The binder covers a surface of HigA, an addiction module antitoxin from Corynebacterium, that is formed by a loop near the N-terminus and neighbouring helices. Hydrophobic side chains lie there among acidic and small polar ones.

The target sequence is: MHTPFLAEVFPVGEILAEELNTRGLSLAQLAENTGLTAEFVSEVISGEKELTKESATQIGAALGTSGDMWLNLQDSYLLSKETH

The starting design, a 77-residue minibinder, is: SLAKELKELLRIAKEEGVEGYPPLVRDSKMKQHAFIRVIDLIENPEKVDKMSDGLIKDLIKFLRELLAMVEAAKAAQ

All structures and mutational effects described here come from computation, and none has been measured. Each variant is made from and compared with the best design so far, called the parent. Mutations always refer to the binder.

## Variant 1: positions 19, 29 and 30

Combining E19→R, K29→Q and M30→G gives a large predicted loss. In the parent's helix 2, K29 forms a salt bridge with target E18 and M30 rests against target I15, E19 and W70; the binder's own E19 makes no steady contact. The variant cannot be placed reliably, perhaps because it gives up both charge pairing and hydrophobic bulk.

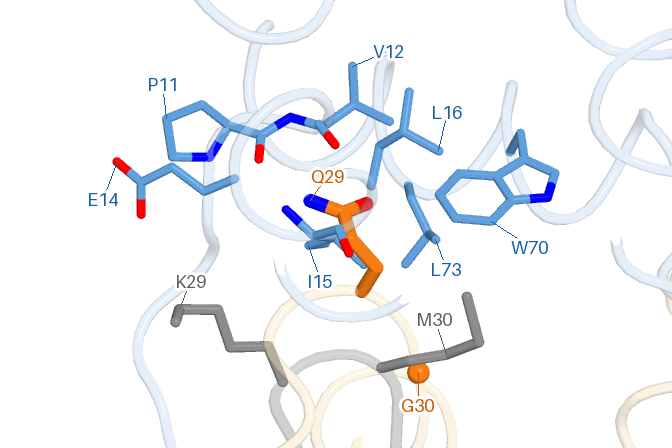
K29→Q and M30→G overlaid on the parent's pose near target E14, I15 and W70, with old side chains gray, new ones orange and target residues blue. The close-ups each come from a single predicted structure, whose polar contacts are dashed; the text follows the consensus of the predictions, so the two can differ.

## Variant 2: positions 27, 28 and 29

D27→N, S28→Y and K29→Y together are predicted to be very damaging. Binder loop residues D27 and S28 only graze the target around E18, so removal of the K29 salt bridge is a plausible cause, although no dependable model emerges to confirm it.

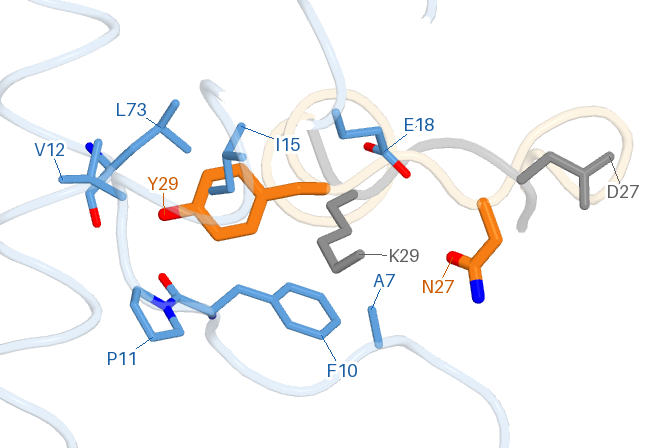
K29→Y and D27→N on the parent's pose, near target F10, I15 and E18.

## Variant 3: positions 10 and 33

A predicted loss follows L10→A with H33→L. Binder L10 has no stable contact, whereas H33 lies against target L73 and hydrogen-bonds to target S76. A leucine side chain cannot supply that bond, which may be why the binding mode becomes uncertain.

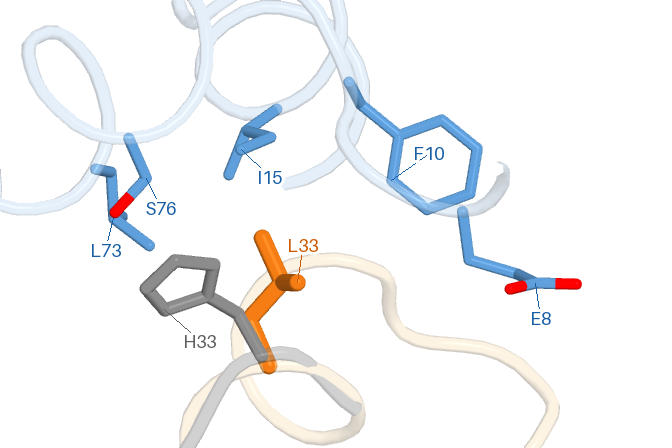
H33→L with target F10, L73 and S76.

## Variant 4: position 35

F35→R is predicted to be damaging. This helix 2 phenylalanine makes no consistent contact in the parent, and the variant has no well-defined placement, so contacts do not explain the result.

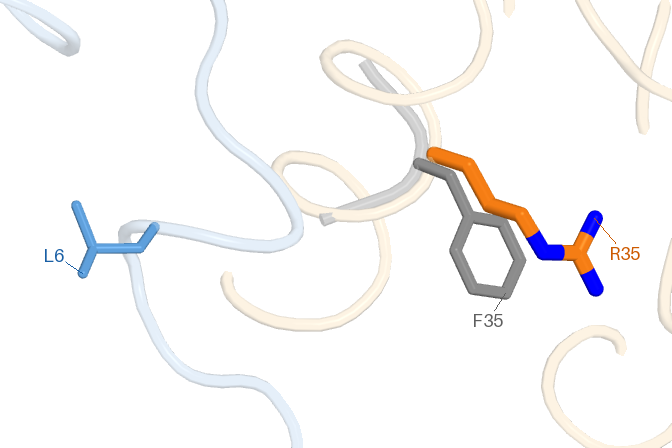
F35→R beside target L6.

## Variant 5: position 52

S52→N brings a predicted loss. The serine, in a binder loop, hydrogen-bonds to target D68. The longer amide may fit that spacing poorly, though the complex is too uncertain to tell.

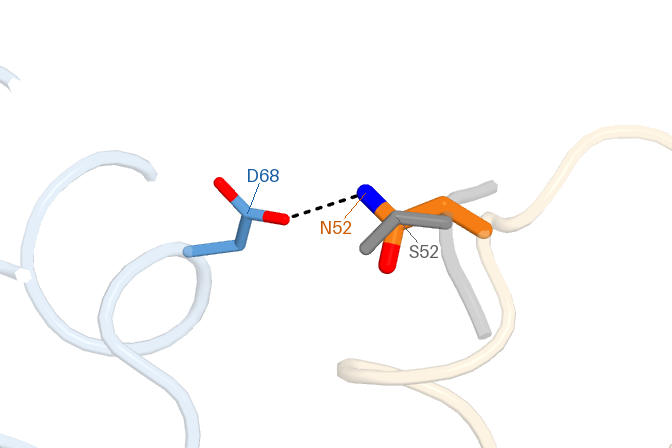
S52→N opposite target D68.

## Variant 6: position 36

I36→L is predicted to be tolerated, with essentially no change. A glancing contact with target A7 gives way to packing against target L6, which binder Q32 now also reaches. The similar side chains appear interchangeable here, and the parent is retained.

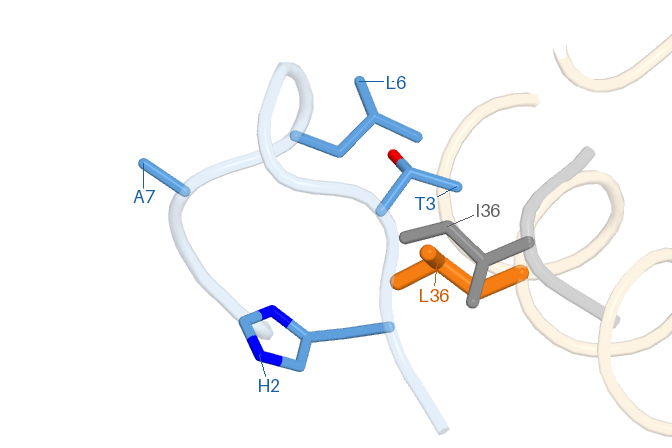
I36→L near target L6 and A7.

## Variant 7: position 59

L59→H yields a predicted gain and is carried forward. The leucine in helix 4 has no steady partner, and the histidine only brushes target M69. Elsewhere, binder V25 and Q32 settle against target L6, suggesting an indirect effect.

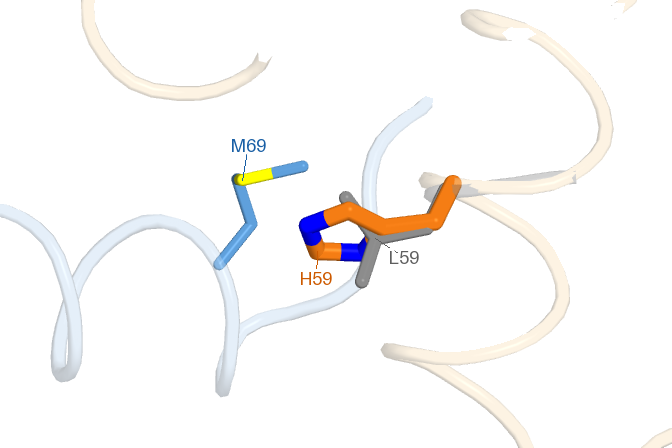
L59→H beside target M69.

## Variant 8: positions 35 and 58

Pairing F35→Y with D58→S produces a large predicted loss. In the new parent, F35 contacts target L6, while D58 in helix 4 hydrogen-bonds to target S66, including its backbone. Serine may be too short to do the same, or the tyrosine hydroxyl may suit its nonpolar neighbour poorly; no reliable structure distinguishes these possibilities.

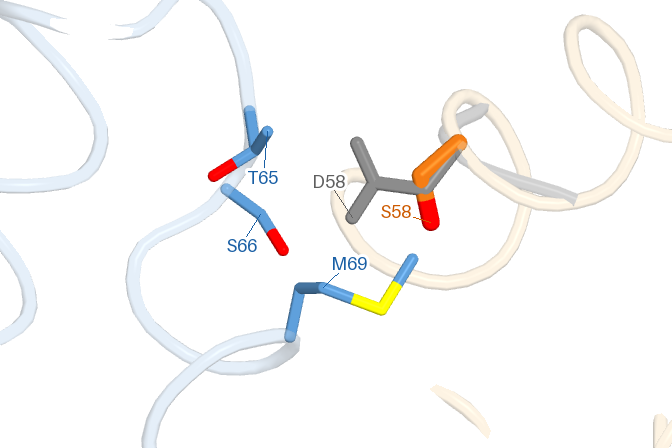
D58→S on the parent's pose, with target T65, S66 and M69.

## Variant 9: position 27

D27→R is predicted to be strongly damaging. The aspartate only skims target E18, and although arginine might seem a good partner for that acid, the variant finds no convincing placement. The contacts leave this unexplained.

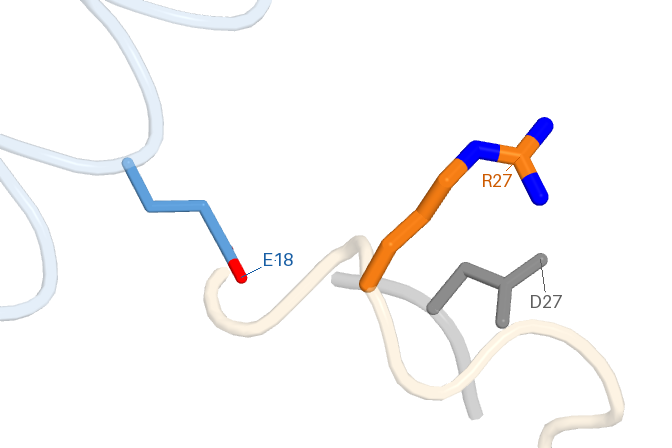
D27→R on the parent's pose, beside target E18.

## Variant 10: position 32

Q32→Y causes a large predicted loss. Glutamine contacts target L6 and hydrogen-bonds to the backbone of target A7; tyrosine instead bonds to the backbone of target E8 and leans on target F10. The binder shifts, and its P22, V25 and F35 all leave target L6, suggesting that the ring fits only at its neighbours' expense.

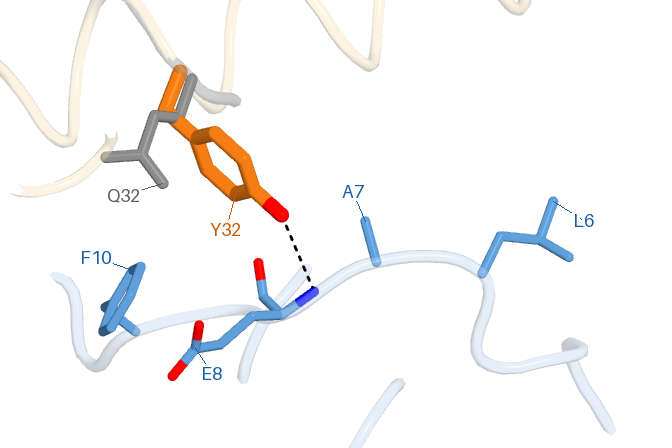
Q32→Y among target L6, A7, E8 and F10.

## Variant 11: positions 30, 55 and 58

Together, M30→E, L55→A and D58→A are predicted to be severely damaging. In the parent, M30 meets target I15, E19 and W70, L55 covers target D68 and M69, and D58 bonds to target S66. The variant's arrangement is unresolved, but the alanines probably strip helix 4 of its hold, and glutamate may be repelled by target E19.

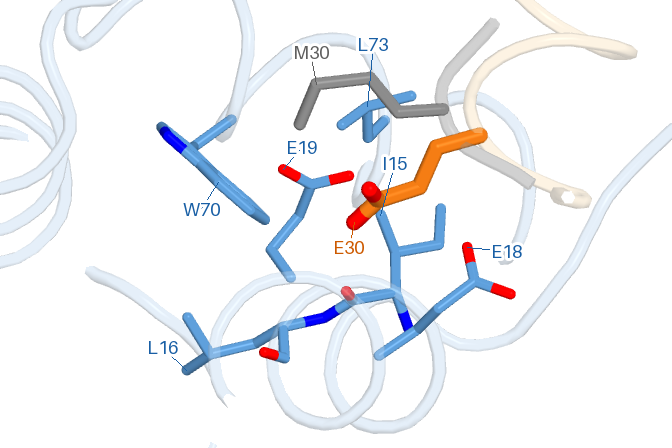
M30→E on the parent's pose, near target I15, E19 and W70.

## Variant 12: position 22

A large predicted loss accompanies P22→D. This loop proline nestles against target T3, F5 and L6. Aspartate replaces a rigid, nonpolar ring with a charge, which may account for the lack of a trustworthy bound model.

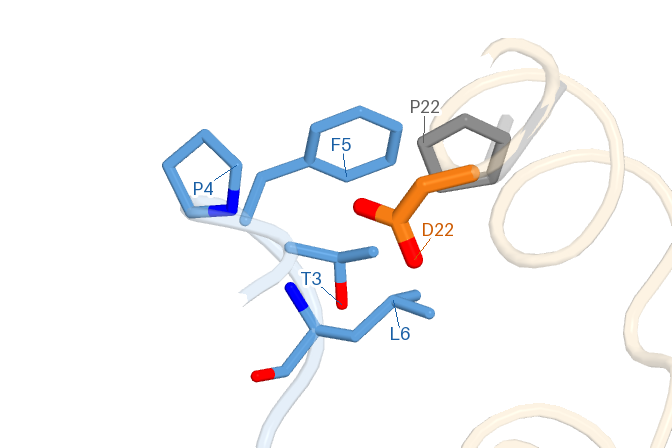
P22→D on the parent's pose, with target T3, F5 and L6.

## Variant 13: positions 34 and 36

A34→I with I36→V is predicted to be advantageous, and both mutations pass into the parent. Binder I34 reaches target M69, which alanine did not, while shortening residue 36 removes its contacts with target L6 and E8. The added hydrophobic packing is the likelier cause, but neither mutation is tested alone.

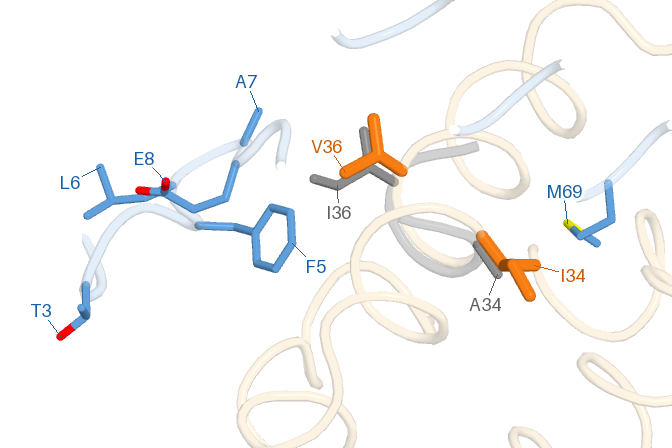
A34→I and I36→V with target L6, E8 and M69.

## Variant 14: positions 23, 27 and 37

P23→H, D27→E and R37→M give a large predicted gain, and all are kept. Binder H23 lies against target F5 and M37 against target N72 and S76, where their predecessors had no steady contact; E27 still only grazes target E18. Binder R26 also reaches target F5, and K29 gains a salt bridge to target E14 while leaving target I15. Broader coverage plausibly helps, though credit cannot be divided.

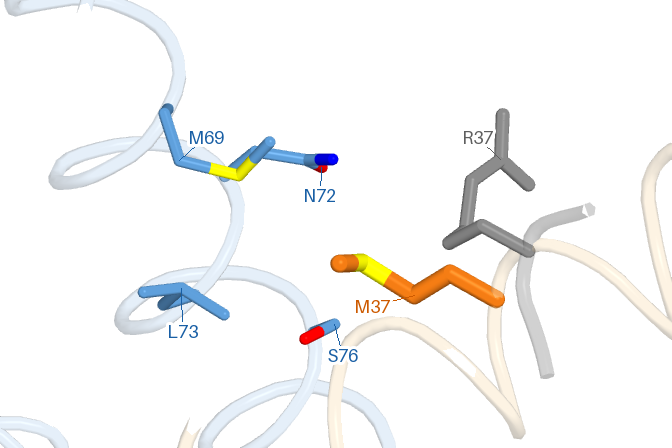
R37→M near target M69, N72, L73 and S76.

## Variant 15: positions 29 and 58

For K29→R with D58→N, the predicted loss is large. Arginine keeps the charge but loses the salt bridge to target E14. Asparagine still hydrogen-bonds to target S66, but no longer to its backbone, and it leaves target T65. Precise geometry or charge therefore seems to matter at one or both positions.

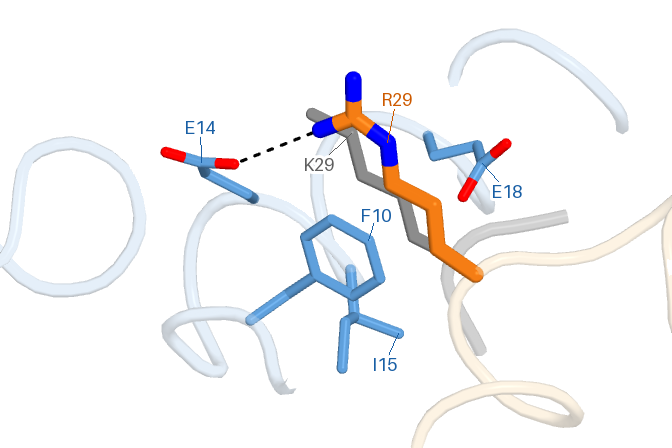
K29→R with target F10, E14 and E18.

## Variant 16: position 29

K29→V is predicted to be highly damaging. Valine still touches target F10 but loses lysine's interactions with target E14 and E18, and binder Q32 lets go of target A7, E8 and F10. New packing on target F5 and L6 apparently cannot compensate for the missing long, positive side chain.

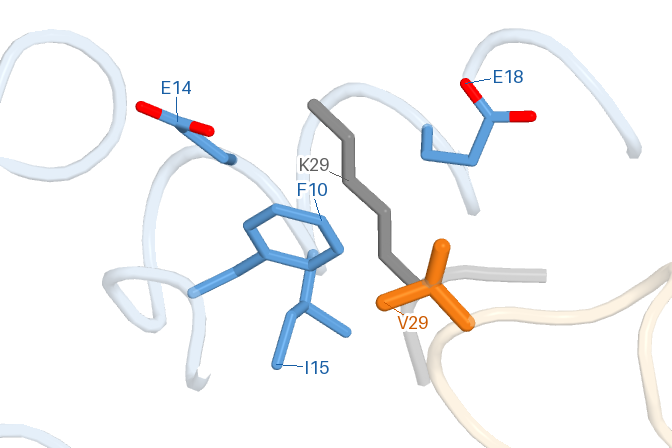
K29→V with target F10, E14 and E18.

## The resulting interface

Variant 14 is the best design overall, a large predicted gain over the start. It carries P23→H, D27→E, A34→I, I36→V, R37→M and L59→H, and its sequence is: SLAKELKELLRIAKEEGVEGYPHLVRESKMKQHIFVMVIDLIENPEKVDKMSDGLIKDHIKFLRELLAMVEAAKAAQ

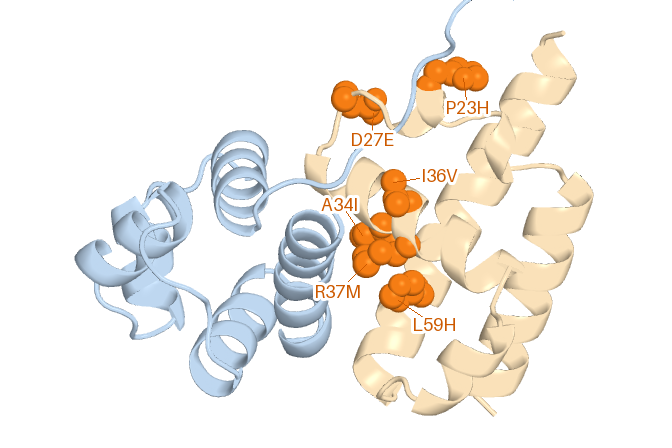
The final complex, with the target pale blue, the binder pale orange and side chains that differ from the start as orange spheres.

The predictions favor an interface centred on the binder's helix 2. Lysine at 29 lies across target F10 and pairs with an acid, glutamine at 32 bonds to the target loop's backbone, and histidine at 33 combines hydrophobic contact with hydrogen bonding, including to target S76. Nonpolar M30, I34 and M37 cover the target helices around I15, M69 and N72, while F35 and V36 meet the target loop around A7.

On one flank, binder P22, H23 and R26 gather against target F5. On the other, the models favor a small hydroxyl at 52 for target D68, leucine at 55 against target M69, and aspartate at 58 for target S66, although positions 30, 33, 55 and 58 are varied only alongside others. The predictions argue against replacing K29, putting tyrosine at 32 or asparagine at 52, and introducing aspartate at 22 or arginine at 27 or 35.